# Nanobody substitutions against a Flavobacteriaceae DUF4258 domain-containing protein

Target, a DUF4258 domain-containing protein: MKYILNYKRSPHFEERLRARHIDPFLVSLCLGKGVAVPKRSQRVEFTLSKECIMNAIRQGYILAGDCLCITSLTVVTKRRMLITVFAKFGDTGIAN

Starting nanobody, numbered sequentially along the chain: QVQLVESGGGLVQAGGSLRLSCAASGSISSNYLMGWYRQAPGKQRELVATIDSGGSTYYADSVKGRFTISRDNAKNTVYLQMNSLKPEDTAVYYCRHGEEVGGDFSSYWGQGTQVTVSS

Here is the predicted structure of the unmutated complex.
Amino acid sequence: MKYILNYKRSPHFEERLRARHIDPFLVSLCLGKGVAVPKRSQRVEFTLSKECIMNAIRQGYILAGDCLCITSLTVVTKRRMLITVFAKFGDTGIAN
Amino acid sequence: QVQLVESGGGLVQAGGSLRLSCAASGSISSNYLMGWYRQAPGKQRELVATIDSGGSTYYADSVKGRFTISRDNAKNTVYLQMNSLKPEDTAVYYCRHGEEVGGDFSSYWGQGTQVTVSS
């Protein structure tokens, strides 16, 4: 099993990453700058807010084109494994 | 501080191949994410491929099956093998290095190397 920045990738995480066309650098940013909320069963949810995403675009850490409709990104971990990733989208209707 | 030097770009006929190299120097973390992006004239810079320190890769759909990202840990160098090149692959290709140091994520860009695919 392989990983991003000290996390191993589960098969489910890899499928979600590819299916949703999420830039792996955005996952790395979420793990470093996202708000961590511990959950049951040793899970942690790391969430990037819209404000953090917009700031990262302004600073050149991520590309604006893929992030214009994303209002948050959540990466779910269990210990040192990436379990899944999901994004919330805004009301543009064009780039969902 | 990390410096990135891309090389291997050039002019090539459609159907041909090129191998890009990205050598990283300076203080290199063992925990990293490296990638290739490209920007064609008048277009936004787009992700092409990534590789992390564990060897996991990610490819844009437009290049999957044609491009292969790899690394040589001893040389701190990441490669992009580009096969079956098409005119639409014409772009400036940029190397990107990301790493975590002391809980902070830092990212660096190379200056870019031109790839031109003639029909």
């Amino acid at each position: 099993m392989k990983y991003i920045l000290n996390y191993k990738r589960s098969p489910h995480f890899e499928e979600r990453l590819r299916a949703r066309h999420i830039d792996p650098f955005l996952v790395s940013l979420c793990l470093g700058k996202g708000v961590a909320v511990p959950k049951r069963s040793q899970r942690v949810e790391f969430t990037l807010s819209k404000e953090c995403i917009m700031n990262a675009i302004r600073q050149g850490y991520i590309l604006a084109g893929d992030c214009l409709c994303i209002t948050s990104l959540t990466v779910v971990t269990k210990r040192r494994m990436l379990i899944t990733v999901f994004a919330k989208f805004g009301d543009t209707g064009i780039a969902n | 501080q990390v410096q990135l030097v891309e090389s291997g770009g050039g002019l090539v006929q459609a159907g041909g191949s090129l191998r890009l190299s990205c050598a990283a120097s300076g203080s290199i973390s063992s925990n990293y994410l490296m990638g290739w992006y490209r920007q064609a004239p008048g277009k936004q810079r787009e992700l092409v491929a990534t590789i992390d320190s564990g060897g996991s890769t990610y490819y844009a759909d437009s290049v999957k099956g044609r491009f292969t990202i790899s690394r040589d840990n001893a040389k701190n160098t990441v490669y992009l093998q580009m096969n079956s090149l098409k005119p639409e692959d014409t772009a400036v290709y940029y190397c990107r290095h990301g790493e975590e140091v002391g809980g902070d994520f830092s990212s660096y860009w190379g200056q870019g190397t031109q790839v031109t695919v003639s029909s």

All structures and binding outcomes here are predictions from modelled interfaces, and none is measured.

## 1. G98->N

G98->N probably leaves the binder holding the target more tightly than the starting design does. In CDR3, G98 only grazes target F25, whereas asparagine rests against that ring and hydrogen-bonds to target S28. These additions may outweigh losses elsewhere, including the hydrogen bond from binder D52 to the target I4 backbone. The variant becomes the template, the best design so far.

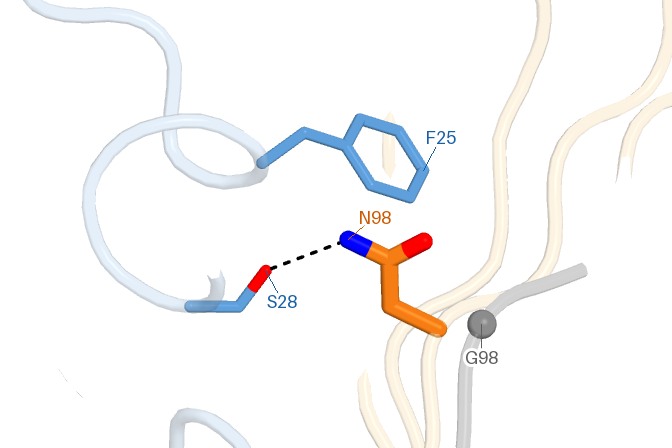
G98->N beside target F25 and S28, with the old side chain gray, the new one orange and target residues blue. Only one of the repeated predictions is pictured each time, with dashes for its possible hydrogen bonds; the discussion ignores those that don't recur across predictions.

## 2. G54->L/S56->Y

Grafting G54->L/S56->Y onto the template is predicted to improve its grip greatly. In CDR2, G54 has no stable contact and S56 only brushes target R9. L54 now lies against target N6, Y7 and K8, while Y56 covers K8 and R9 and hydrogen-bonds to the R9 backbone. Binder T57 and D61 gain hydrogen bonds to target R18 and H21, although binder D52 loses its salt bridge with R9.

The larger side chains plausibly bury more of this target loop, including the hydrocarbon stems of its basic residues. Their separate contributions are unknown, and both are carried forward.

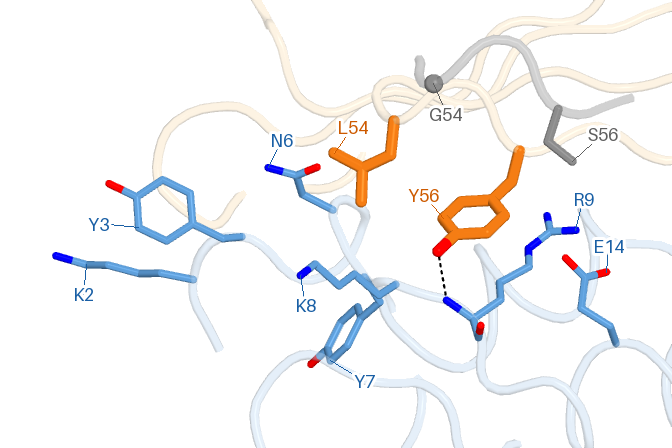
G54->L/S56->Y with target N6, Y7, K8 and R9.

## 3. F105->D

F105->D is predicted to weaken binding severely. The CDR3 phenylalanine contacts target S28, L29, G32, K33 and Y61, while the aspartate variant cannot be placed reliably on the target. A short, charged side chain is probably a poor replacement for a broad nonpolar ring, even with a target lysine nearby. The template keeps F105.

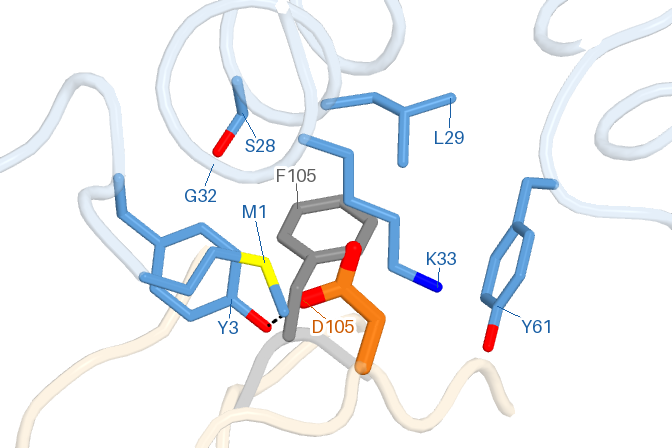
F105->D near target S28, L29, G32, K33 and Y61.

## 4. T50->R/S53->T

One would expect the T50->R/S53->T variant to bind more weakly than the template. In CDR2, T50 sits against target P24 and F25, and S53 hydrogen-bonds to target N6. The variant docks differently, with R50 hydrogen-bonding to the backbone of target G60 and Y61, and T53 touching target L5. Arginine may be too long and polar for the threonine's site, but its effect is not isolated. Neither substitution is kept.

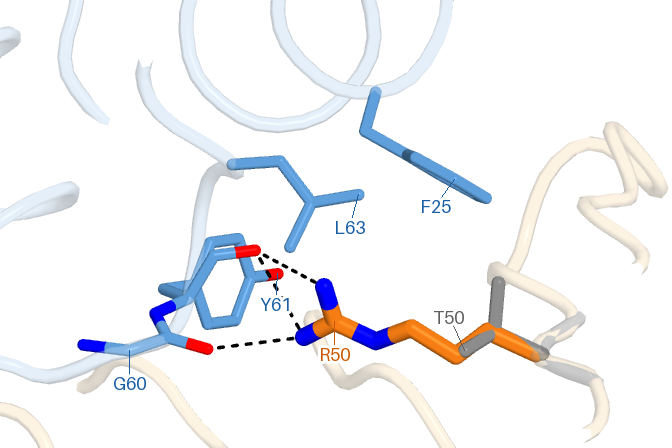
T50->R near target F25, G60 and Y61, with the template superposed on the new pose.

## 5. Y32->L/Y56->W

Y32->L/Y56->W lowers predicted affinity sharply. In CDR1, L32 makes fuller contact with target L5 than Y32 does. W56 contacts target R9, E14 and L17 and hydrogen-bonds to E14, giving up the tyrosine's K8 contact and its bond to the R9 backbone. Binder D52 regains its salt bridge with R9, but binder L54 leaves target N6 and Y7. The bulkier ring may displace CDR2 from the target loop, though position 32 could also be responsible. The template stands.

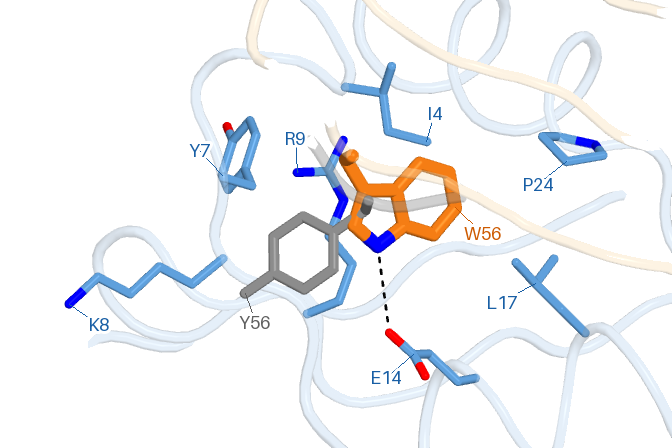
Y56->W among target K8, R9, E14 and L17.

## 6. L33->I

With L33->I, predicted binding goes down steeply. Both CDR1 side chains touch target P24 and F25, and the only contact lost is the hydrogen bond from binder D61 to target H21. The contacts do not explain so large a drop. Branching closer to the backbone may spoil a fit that depends on leucine's exact shape. L33 stays.

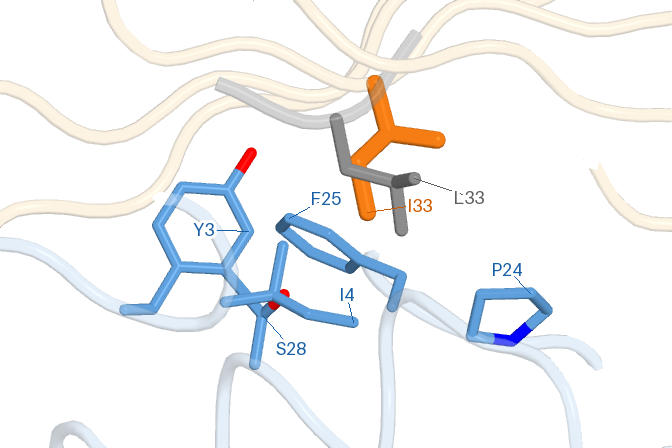
L33->I against target P24 and F25.

## 7. L33->F

L33->F probably leaves the binder holding the target far less tightly. Leucine nestles against target P24 and F25, but phenylalanine yields no dependable model of the complex. Together with the isoleucine result, this suggests that hydrophobicity alone is insufficient here, and the ring may simply be too large. The template is unchanged.

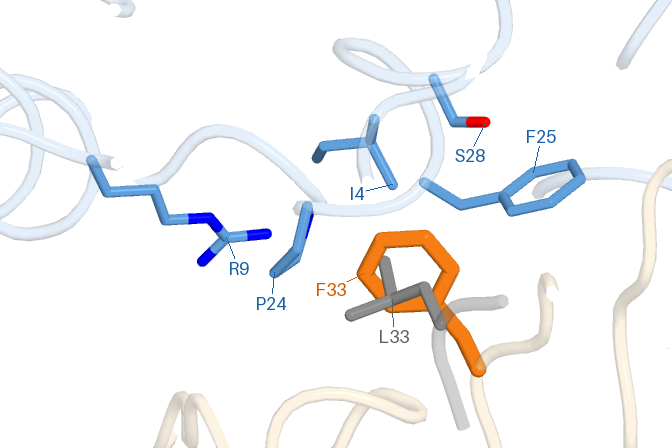
L33->F beside target P24 and F25.

## 8. D52->F

Introducing D52->F into the template is predicted to loosen its grip considerably. In CDR2, D52 only skims target Y7 and R9. F52 instead meets target D23 and L26 in a shifted pose, in which binder L33 loses target P24, and binder Y37 and L47 lose target F25. The ring apparently cannot be accommodated without disturbing the central contacts. D52 is retained.

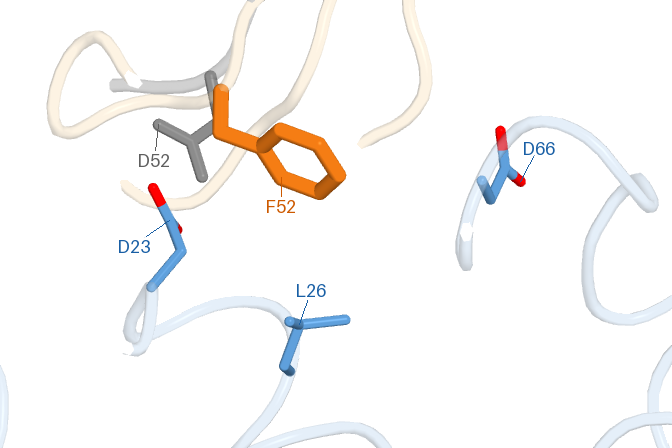
D52->F near target D23 and L26, with the template superposed on the new pose.

## 9. Y32->D

Y32->D is expected to weaken binding greatly. Either side chain makes only marginal contact with target L5, yet the pose moves. Binder N31, D52 and L54 gather on L5, while framework Y37 and L47 lose target F25, and L47 also loses target D23. Y32 may support the conformation of CDR1, a role that would also fit the result with leucine in trial 5. The substitution is discarded.

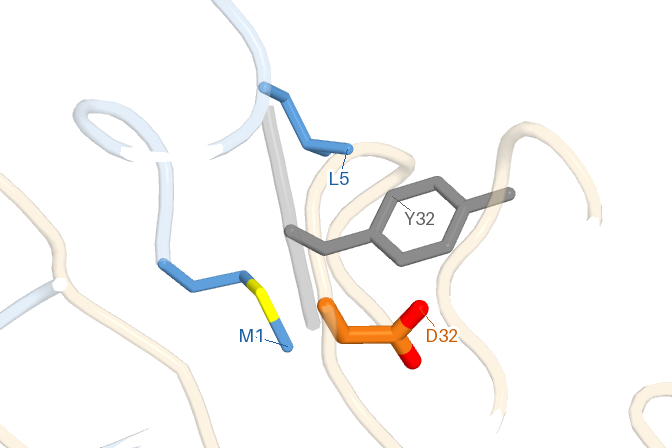
Y32->D near target M1 and L5.

## 10. L33->G/T50->N

One would expect the L33->G/T50->N variant to bind far more weakly than the template. Binder L33 and T50 both rest against target P24 and F25, and the variant has no reliable docking arrangement. Removing one side chain and making the other more polar probably leaves this nonpolar patch poorly covered, although the effects cannot be separated. Neither is adopted.

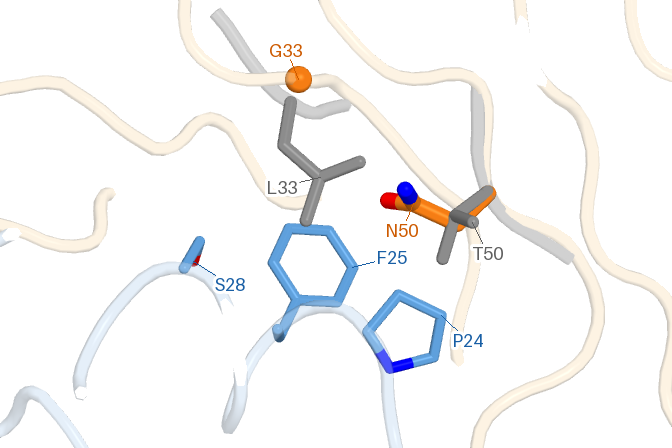
L33->G/T50->N near target P24 and F25, with the variant superposed on the template's pose.

## 11. L33->P

L33->P cuts predicted affinity substantially. The leucine contacts target P24 and F25, whereas the proline variant's position on the target is uncertain. Proline has a shorter reach, restricts the backbone and lacks an amide hydrogen, so it may disturb both the contact and the end of CDR1. The template keeps L33.

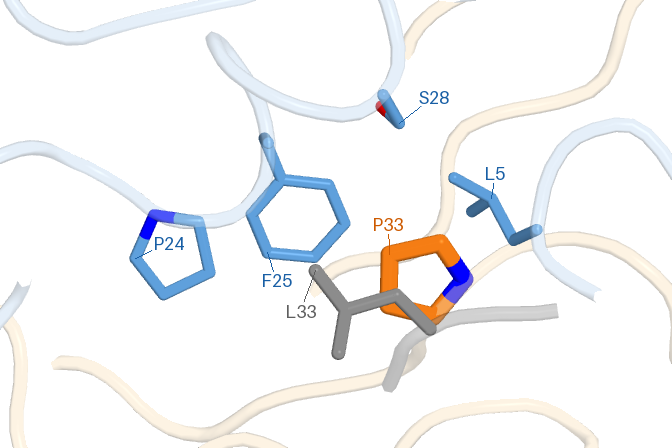
L33->P beside target P24 and F25.

## 12. L33->G/Y58->T

Under L33->G/Y58->T, predicted binding falls a long way. In the template, binder L33 covers target P24 and F25, and Y58 of CDR2 spans target L17, R18 and P24. No credible complex emerges for the variant, perhaps because both substitutions remove bulk around P24. Since other changes to L33 are damaging alone, this says little about Y58 itself. Both original residues remain.

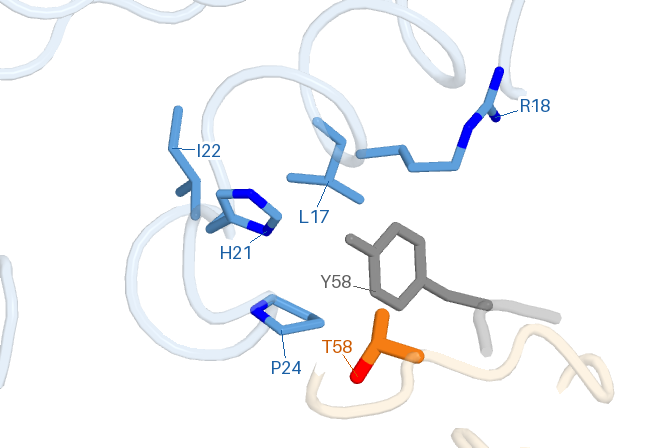
Y58->T near target L17, R18 and P24.

## 13. T50->F/E99->Q

T50->F/E99->Q probably leaves the binder much less tightly bound. T50 adjoins target P24 and F25, while E99 in CDR3 only grazes target L5. The variant adopts no well-defined pose. Crowding by the new ring is plausible, but the loss of charge at position 99 may also matter. The pair is not carried forward.

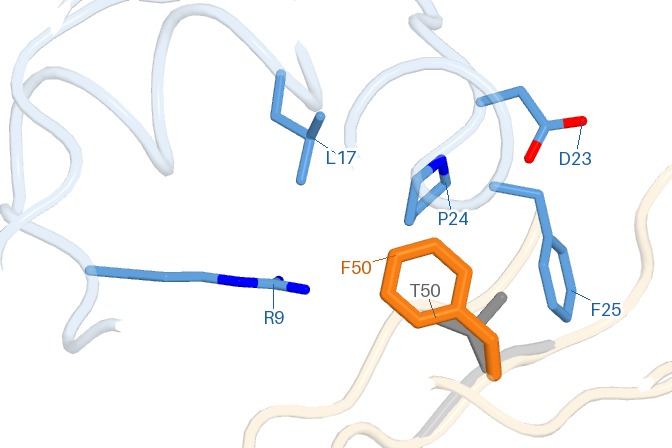
T50->F near target P24 and F25, with the variant superposed on the template's pose.

## 14. S53->D/E99->Y

Grafting S53->D/E99->Y onto the template is predicted to loosen its grip drastically. D53 still touches target N6 but lacks the serine's hydrogen bond, and Y99 loses the glutamate's faint contact with target L5. Despite some new packing elsewhere, binder Y56, T57 and D61 lose their hydrogen bonds to target R9, R18 and H21, respectively. Loss of this network may explain the decline, though which substitution causes it is unresolved. The template stands.

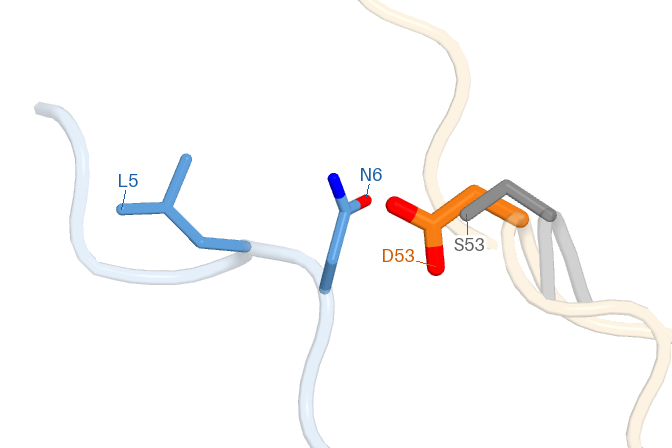
S53->D beside target L5 and N6.

## 15. M34->T/N98->G

M34->T/N98->G is predicted to strengthen binding. In CDR1, threonine touches target F25 as lightly as methionine does. Restoring G98 removes the asparagine's packing against F25 and its hydrogen bond to target S28, leaving glancing contacts with L5 and F25. Meanwhile, binder E100 gains hydrogen bonds to the backbone of target I4 and L5, and binder Y37 gains target L63, while binder F105 leaves target L29 and G32.

CDR3 may settle differently, but neither substitution can be credited alone. The benefit of asparagine in trial 1 may depend on the surrounding sequence. This variant becomes the template.

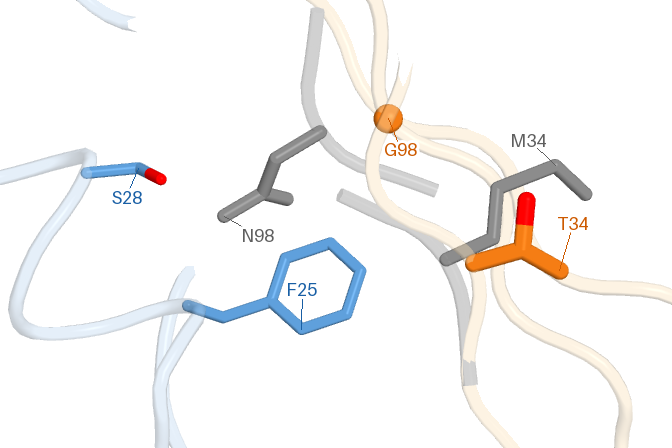
M34->T/N98->G near target F25 and S28.

## 16. S53->L/G98->F

One would expect the S53->L/G98->F variant to bind much more weakly than the template. Here S53 only brushes target N6, and G98 lies lightly against target L5 and F25. With the larger residues, the binder cannot be positioned with confidence. Either could crowd the interface, although the earlier asparagine shows that position 98 can accept some side chain. Neither is kept.

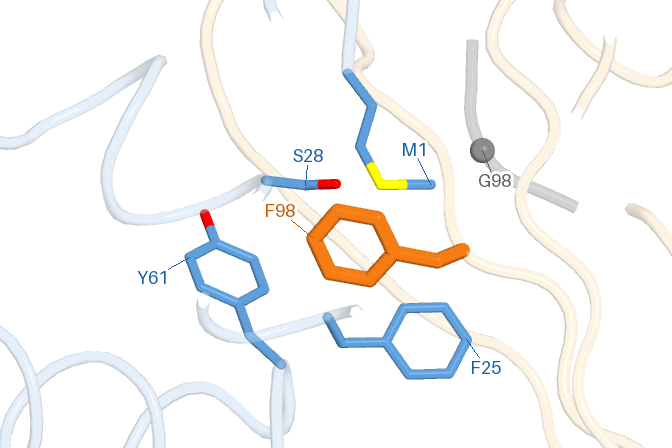
G98->F near target F25, S28 and Y61.

## Best design and target preferences

The best design comes from trial 15: QVQLVESGGGLVQAGGSLRLSCAASGSISSNYLTGWYRQAPGKQRELVATIDSLGYTYYADSVKGRFTISRDNAKNTVYLQMNSLKPEDTAVYYCRHGEEVGGDFSSYWGQGTQVTVSS

It differs from the start by M34->T/G54->L/S56->Y, has a confidently modelled interface and is predicted to bind far more tightly.

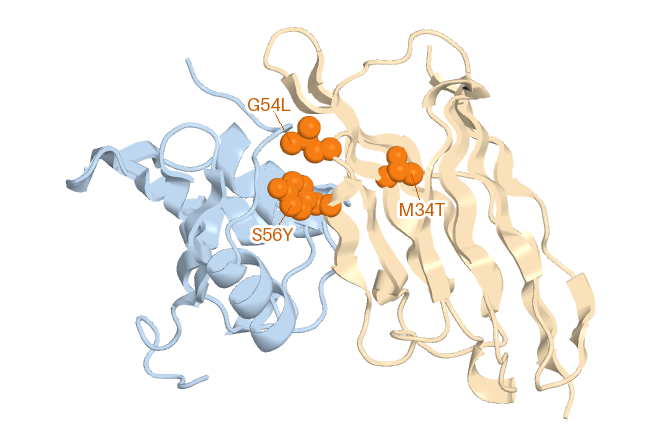
The final complex, with the target pale blue, the binder pale orange and side chains that differ from the start as orange spheres.

The predictions favor close-fitting coverage of target P24 and F25. Binder L33 is particularly sensitive, with isoleucine, phenylalanine and proline each faring far worse. Compact T50 shares this patch, although its replacements appear only in pairs. Aromatic Y58 spans target L17, R18 and P24, while F105 covers target I4, L5, F25 and S28 and does not tolerate aspartate.

The largest predicted gain comes from leucine at binder position 54 together with tyrosine at 56, covering the target loop from N6 to R9. Polar contacts surround this packing: binder N31 bonds to target N6, Y37 to D23, the T57 backbone to R9 and R18, D61 to H21, R96 to the Y61 backbone, and E100 to the I4 and L5 backbone. Apart from the residues substituted above, these roles rest on modelled contacts alone.

The predictions also favor keeping binder Y32 and D52 despite their sparse contacts, and a small residue at 98, with glycine preferred alongside T34. They argue against added bulk at 33 or 52, with weaker evidence from paired substitutions against bulk at 50, changes to S53 or E99, tryptophan at 56 and phenylalanine at 98. Above all, they disfavor new contacts that come at the cost of the fit around target P24 and F25.